Changing an antibody against a Clostridium frigidicarnis DUF1659 protein

The target is a DUF1659 domain-containing protein from Clostridium frigidicarnis: MAAKSTLAKSMLFLLVKAGETAEGKDVFKKVRIGFLDSKASDDALFTIGTEVEKVLNFKVSDIVKENAYTVENIG

The starting antibody Fv, numbered sequentially along each chain: VH: QVQLQESGAEVMKPGASVKISCKATGYNFTSYEMEWVKQRPGHGLEWIGEIYLPRGRAYYNEKFKGKATFTADTSSNTAYMQLSSLTSEDSAVYYCARLRSADNYWGQGTTLTVSS VL: DIELTQSPATLSVTPGDSVSLSCRASQSVSKKLHWYQQKSHESPRLLIKYASHLASGIPSRFSGSGSGTDFTLSINSVETEDFGMYFCQQIDDLRKTFGGGTKLEIK

A model of the two together, with the target as the first chain:
């Protein structure tokens, strides 16, 4: 059995505070910026996130890179 | 129990700057916003802005951009508001507050008097 | 920025009267509006959250209603301890602005 994970998608999104419940818990949502070129540096992603933050009507909790992998038997 | 303790009253001359502190106890300081509110006699409450402590980012009411600057020291659980280029219009009581849907906590207020 | 207009600016009443205070927003805030009471020489106290929910410890003579742009705070049978300032606050956007306030005073 030979299995391998292969990067299938890489996405940049902002996790934003969308409100609070009546019980005082934060409500968050994703604001998707886009799918990433493998050449994008983490410094570039942070810069993009902070520039988008300036025009949003939401507080940004996190700038997130999300990677998805396929796991396949190669051999 | 949550407490917000503000620094003491200030008497300042026009043109000066002042820094008001707000020490938070009884909760995780870096998890929540800290609000700043101005109250002049006869003018009600004015929201100056807030610092969103998870990211350390400040958000200001347009009326107070260039007047107020928010900072925080997470090692001492203390939020700060600096007011610059003081005028008589800046004479007021200033509150720090943690304003959440479940509960609200207010500092005791800091009286600032700007006199020539 | 969302502006909140409170009316009347001053309301003079006798204890036992029932009153309504108005808050109007310049754009819809849904139900994301809070009401505060401030007595002389005290910090503000939360009365009503999300337009209509009583905050902890608030007497049932206080109630709130409204949605969108028009909101009302009602006090059924005003007591002497109720005199003071009342403020609405919107929490729909980043700016969390307050209204100018209504002074409830003894006639």
């Amino acid at each position: 059995m030979a299995a391998k994970s292969t990067l299938a998608k890489s996405m940049l999104f902002l996790l934003v505070k969308a409100g609070e419940t009546a019980e005082g818990k934060d409500v968050f949502k994703k604001v998707r910026i886009g799918f990433l070129d493998s050449k994008a540096s983490d410094d570039a992603l942070f810069t993009i996130g902070t520039e988008v933050e300036k025009v949003l009507n939401f507080k940004v909790s996190d700038i997130v890179k999300e990677n998805a992998y396929t796991v396949e038997n190669i051999g | 129990q949550v407490q917000l303790q503000e620094s003491g009253a200030e008497v300042m001359k026009p043109g000066a700057s002042v820094k008001i502190s707000c020490k938070a106890t009884g909760y995780n300081f870096t998890s929540y916003e800290m609000e700043w509110v101005k109250q002049r006699p006869g003018h009600g409450l004015e929201w100056i802005g807030e610092i969103y402590l998870p990211r350390g980012r400040a958000y200001y009411n347009e009326k107070f951009k260039g007047k107020a600057t928010f900072t925080a020291d997470t090692s001492s659980n203390t939020a700060y508001m600096q007011l610059s280029s003081l005028t008589s219009e800046d004479s007021a009581v200033y509150y720090c507050a943690r304003l959440r849907s479940a509960d609200n906590y207010w500092g005791q207020g800091t009286t600032l008097t700007v006199s020539s | 920025d969302i502006e909140l207009t409170q009316s009347p600016a001053t309301l003079s009443v006798t204890p036992g009267d029932s009153v309504s205070l108005s808050c109007r927003a310049s754009q819809s805030v849904s139900k994301k509006l809070h009401w505060y009471q401030q007595k002389s020489h005290e910090s503000p106290r939360l009365l009503i959250k999300y337009a209509s929910h009583l905050a902890s410890g608030i007497p049932s003579r206080f109630s709130g209603s409204g949605s969108g742009t028009d909101f009302t705070l009602s006090i059924n049978s005003v007591e002497t301890e109720d005199f003071g300032m009342y403020f609405c606050q919107q929490i729909d956007d980043l700016r969390k602005t307050f209204g100018g306030g209504t002074k409830l005073e003894i006639k």

All structures and binding effects here are predicted from computer models, not measured.

Is VH Y52R/R100M, in CDR-H2 and CDR-H3, an upgrade over the starting design? Prediction: No, it's a large downgrade. VH Tyr52 rests against the target's Lys59, and VH Arg100 forms salt bridges with its Glu20 and Asp26. The variant has no reliable modelled placement, but putting arginine near lysine and giving up those bridges are both plausible costs.

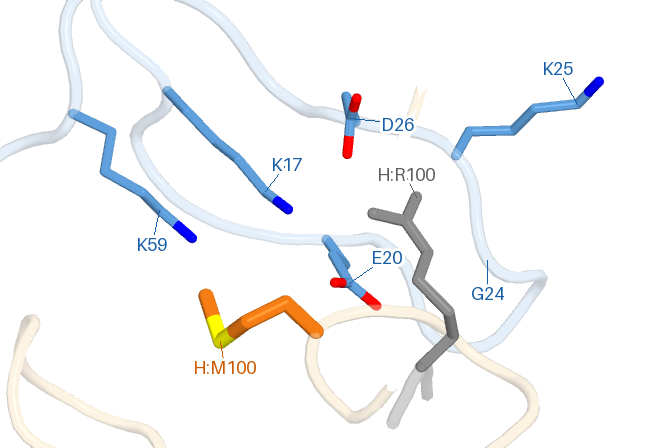
VH R100M overlaid on the earlier pose near Glu20 and Asp26, with the old side chain gray, the new one orange and target residues blue. Each close-up shows one of several predicted models, with close polar atoms joined by dashes; the description keeps to bonds found in a majority of the models.

What's the verdict on VH S31I/R100H: tighter, looser or the same? Prediction: Tighter. VH His100 trades arginine's salt bridges for a hydrogen bond to the target's Asp26 and contact with Glu20 and Gly24. In CDR-H1, VH Ile31 grazes Asp26, where serine made no steady contact. Either change could be responsible, and both enter the current lead.

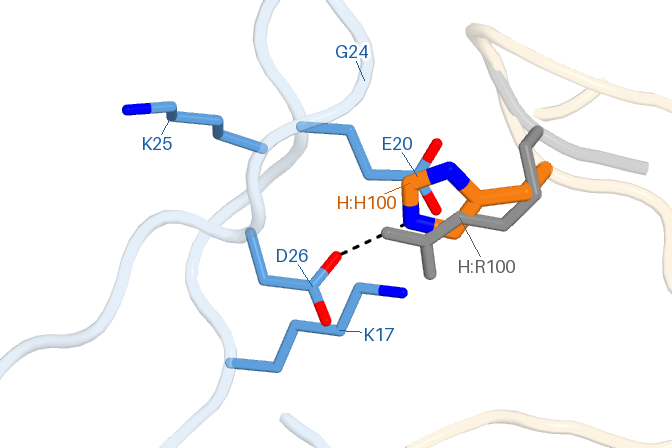
VH R100H beside the target's Glu20, Gly24 and Asp26.

What does VH E33Q with VL L94Q do to the interaction? Prediction: It loosens it greatly. VH Glu33, in CDR-H1, pairs with the target's Lys17 and Lys59, while VL Leu94, in CDR-L3, lies against Asn57, Phe58 and Lys59. The variant's position is uncertain, but glutamine supplies neither glutamate's charge nor leucine's hydrophobic surface.

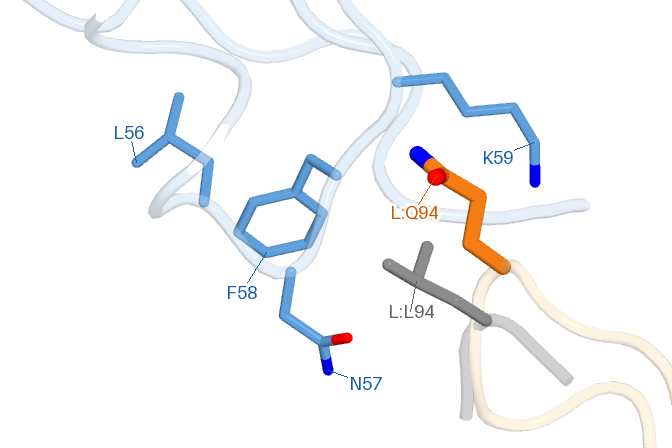
VL L94Q with the target's Asn57, Phe58 and Lys59.

Is binding better after VL L94Y alone? Prediction: No, it's worse. Leucine fits along the target's loop from Asn57 to Lys59, whereas tyrosine only brushes Lys59. The larger, flat ring probably suits this spot less well than a branched side chain.

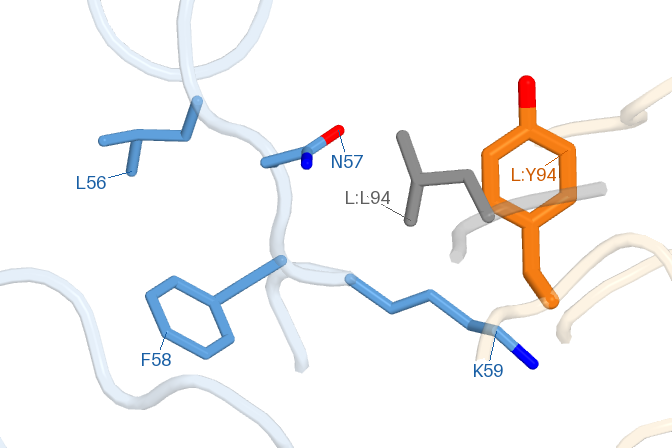
VL L94Y by the target's loop from Leu56 to Lys59.

Is VH Y52L/R57G, both in CDR-H2, an upgrade over the current lead? Prediction: No, it's a steep downgrade. VH Tyr52 covers the target's Lys17, Lys59, Val60 and Ser61, and VH Arg57 hydrogen-bonds to the backbone of Glu53. No dependable structure emerges, though losing both a ring and a long polar side chain likely strips away useful surface.

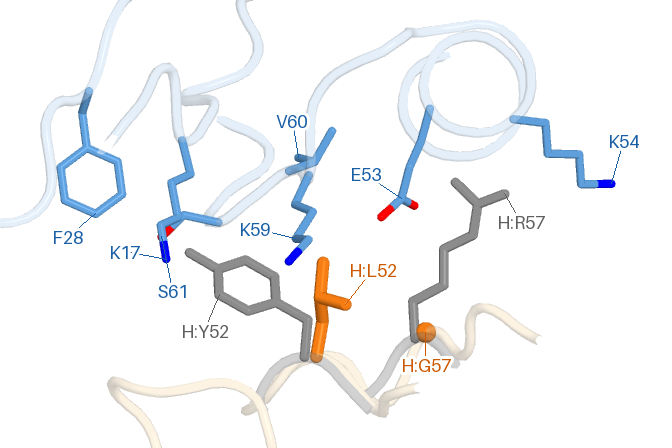
VH Y52L/R57G overlaid on the earlier pose near the target's Lys17, Glu53 and Lys59.

Does VL I91T, in CDR-L3, make binding tighter, looser or the same? Prediction: Tighter. Neither isoleucine nor threonine touches the target steadily, so contacts don't explain the gain. The smaller, polar residue might help nearby loops settle. It joins the current lead.

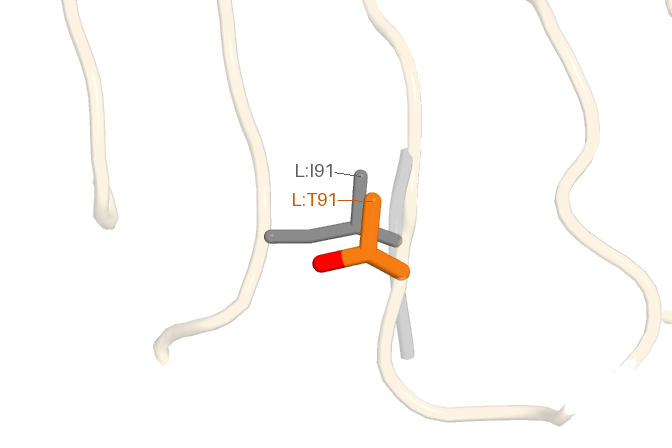
VL I91T, with no target residue close enough to draw.

How does VH E50D with VL L94P affect the interaction? Prediction: It loosens it sharply. In CDR-H2, the shorter VH Asp50 keeps glutamate's salt bridge to the target's Lys59. VL Pro94 barely reaches Asn57 and Lys59 and loses leucine's contact with Phe58. That makes proline the likelier culprit, though it isn't tested alone.

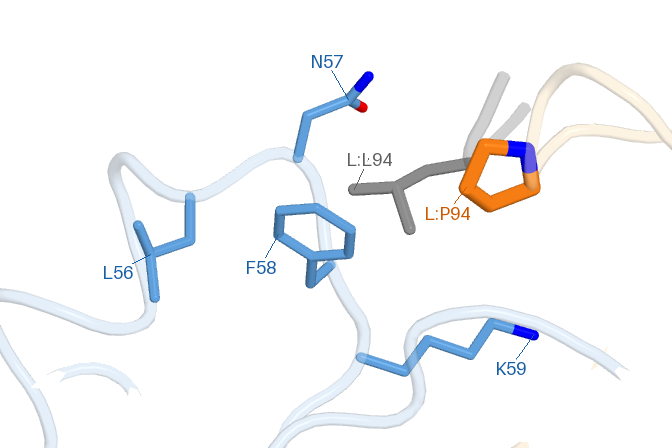
VL L94P near the target's Asn57, Phe58 and Lys59.

Is binding better after VH Y52W with VL H53Y? Prediction: No, it's much worse. VH Trp52 keeps tyrosine's partners and adds the target's Ser61. In CDR-L2, VL Tyr53 leans on the target's Ala22, which histidine only skims. However, VH Arg55 stops nestling against Val60 and Ser61, and VH Glu33 no longer lies along Lys59. The bulkier ring may be displacing its neighbours.

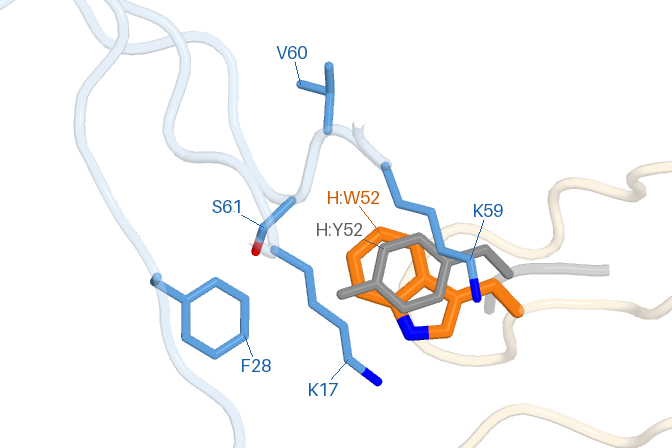
VH Y52W among the target's Lys17, Lys59, Val60 and Ser61.

Is VH A58G/H100R an upgrade over the current lead? Prediction: Yes, it's an upgrade. VH Arg100 regains its salt bridges to the target's Glu20 and Asp26 and its hydrogen bond to the Gly24 backbone. VH position 58, in CDR-H2, makes no steady contact either way. Both changes carry forward. Since position 100 has now featured in gains in both directions, the accompanying changes may matter more than the choice of histidine or arginine.

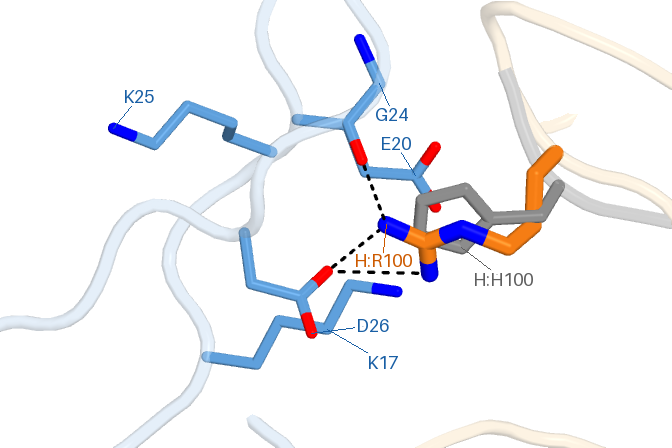
VH H100R near the target's Glu20, Gly24 and Asp26.

What's the verdict on VH P54S, in CDR-H2: tighter, looser or the same? Prediction: Much looser. Proline sits against the target's Ser61, and the replacement loses that contact. VH Tyr52 also lets go of the target's Val60, and VH Arg55 of Ile63. Proline's rigidity probably holds the loop in shape for its neighbours.

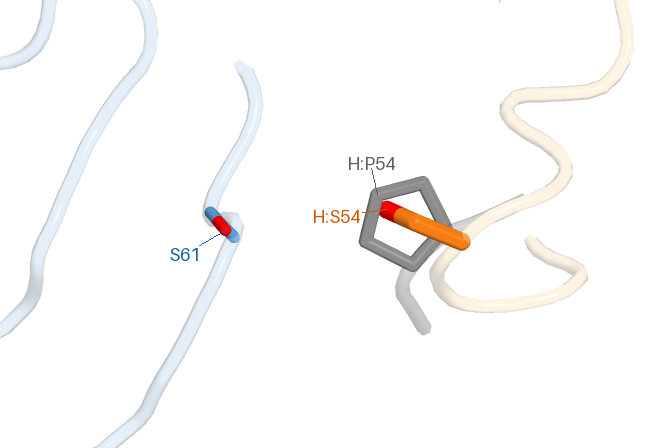
VH P54S opposite the target's Ser61.

What does VH R57W do to the interaction? Prediction: It loosens it considerably. Tryptophan meets Thr50 and Glu53 on the target's helix, but drops arginine's hydrogen bond to the Glu53 backbone. VH Tyr52 loses the target's Lys17 and Val60, and VH Pro54 loses Ser61. A rigid, neutral ring seems a poor substitute beside this acidic residue.

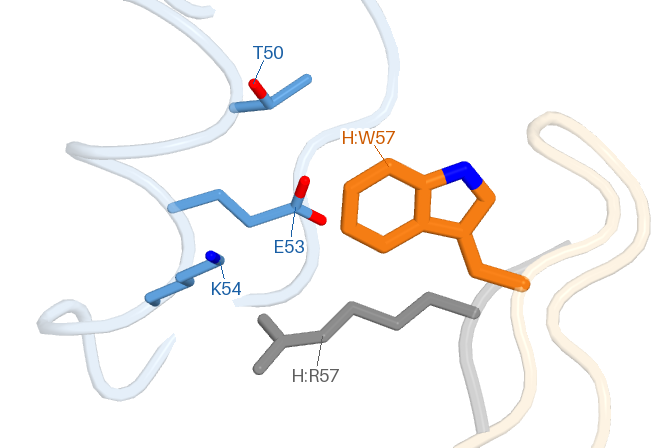
VH R57W beside the target's Thr50, Glu53 and Lys54.

Is binding better after VH Y52F/R55V? Prediction: No, it's far worse. Without the hydroxyl, VH Phe52 keeps the target's Lys59 and Ser61 but not Lys17 or Val60. VH Val55 touches only Ser61, giving up arginine's salt bridge to Glu53 and its reach to Val60 and Ile63. Both losses could contribute.

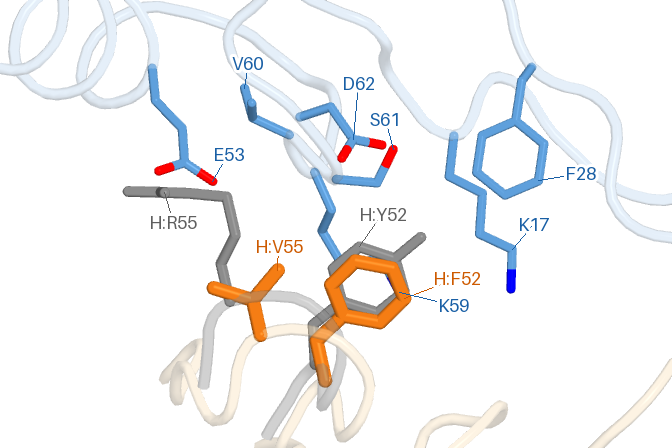
VH Y52F/R55V with the target's Glu53, Lys59, Val60 and Ser61.

Is VH Y52L/A102S an upgrade over the current lead? Prediction: No, it's a major downgrade. Of tyrosine's target partners, VH Leu52 retains only Lys17. In CDR-H3, VH Ser102 hydrogen-bonds to the backbone of the target's Glu23, which alanine scarcely meets. That new bond apparently cannot make up for the missing ring.

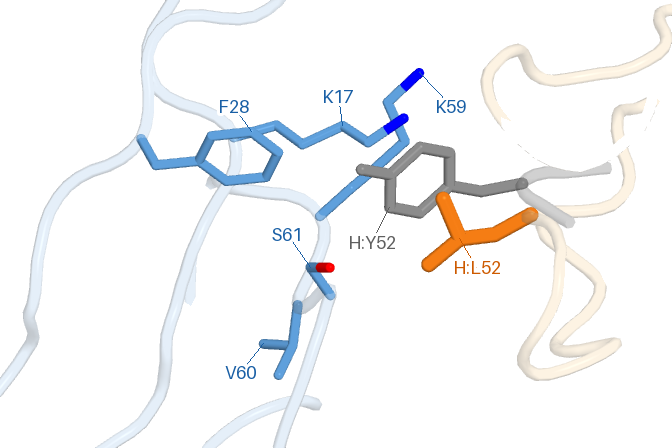
VH Y52L near the target's Lys17, Lys59, Val60 and Ser61.

Does VH S101K/A102Y, both in CDR-H3, make binding tighter, looser or the same? Prediction: Looser. VH Lys101 keeps the backbone hydrogen bond to the target's Glu20, but loses serine's other bonds to Glu20 and Thr21, and forms no salt bridge. VH Tyr102 adds firmer contact with Glu23 and Gly24. The small hydroxyl may be worth more than the added bulk.

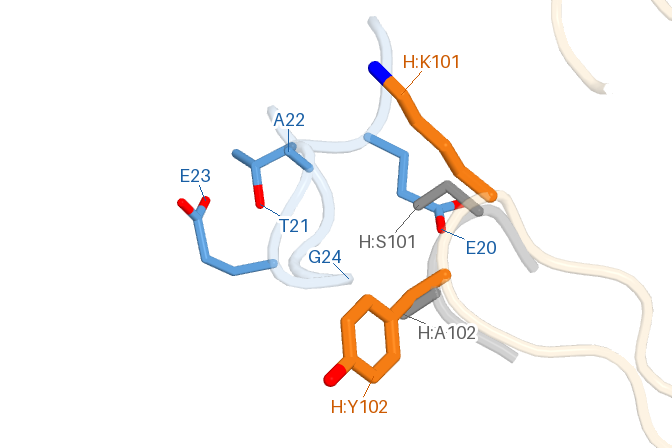
VH S101K/A102Y along the target's Glu20 to Gly24.

How does VH Y32V/R57K affect the interaction? Prediction: It loosens it a great deal. In CDR-H1, VH Val32 loses tyrosine's faint contact with the target's Asp26. VH Lys57 still touches Glu53 but lacks arginine's backbone hydrogen bond, and VH Tyr52 and Pro54 lose contacts as they do with R57W. Positive charge alone may not suffice, though the two changes aren't separated.

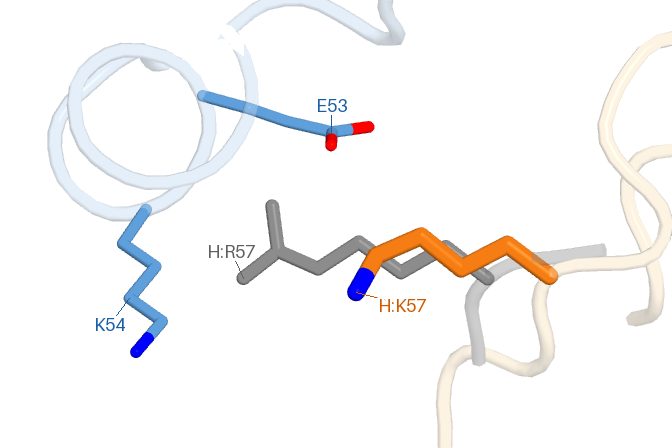
VH R57K by the target's Glu53 and Lys54.

Is binding better after VH E33F/S101T? Prediction: No, it's much worse. The variant can't be placed with confidence, so any explanation is tentative. Phenylalanine cannot replace glutamate's salt bridges to the target's Lys17 and Lys59, and threonine's extra methyl might crowd serine's hydrogen bonds to Glu20 and Thr21.

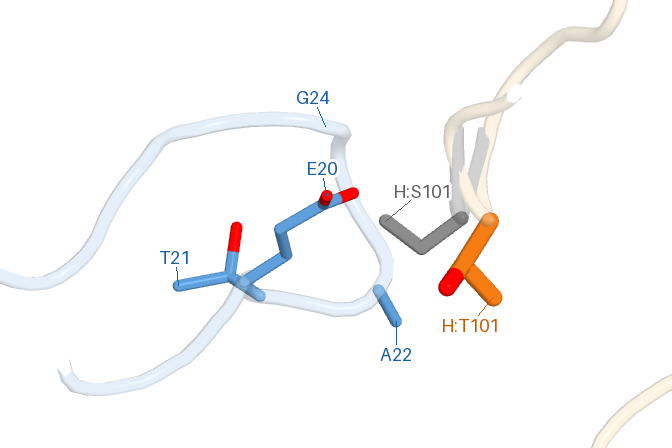
VH S101T overlaid on the earlier pose near the target's Glu20 and Thr21.

The best design carries VH S31I/A58G and VL I91T, with VH Arg100 restored. It is predicted to bind far better than the start, and its modelled interface is moderately confident.

Its sequence is: VH: QVQLQESGAEVMKPGASVKISCKATGYNFTIYEMEWVKQRPGHGLEWIGEIYLPRGRGYYNEKFKGKATFTADTSSNTAYMQLSSLTSEDSAVYYCARLRSADNYWGQGTTLTVSS VL: DIELTQSPATLSVTPGDSVSLSCRASQSVSKKLHWYQQKSHESPRLLIKYASHLASGIPSRFSGSGSGTDFTLSINSVETEDFGMYFCQQTDDLRKTFGGGTKLEIK

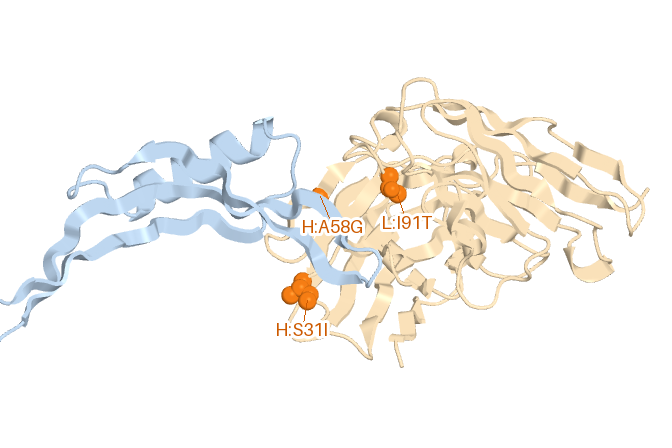
The final complex, with the target pale blue, the binder pale orange and side chains that differ from the start as orange spheres.

For this target, the predictions favor acids at VH 33 and 50 facing its Lys59, with VH Glu33 also reaching Lys17. In CDR-H2 they favor tyrosine at VH 52 and a rigid proline at VH 54 against the target's Lys59 to Ser61 stretch, plus arginines at VH 55 and 57 beside Glu53. The target's Glu20 to Asp26 stretch appears to want hydrogen-bond donors: arginine or histidine at VH 100 and a small serine at VH 101. Leucine at VL 94 suits the target's Asn57 to Lys59 loop.

The predictions argue against removing the charge at VH 33, replacing VH Tyr52, freeing the backbone at VH 54, or putting a bulky ring at VH 57 or VL 94. The evidence is clearest for the last three positions, which were changed alone. The changes that last make little or no direct contact, so the predictions favor keeping the central contacts intact and adjusting the residues around them.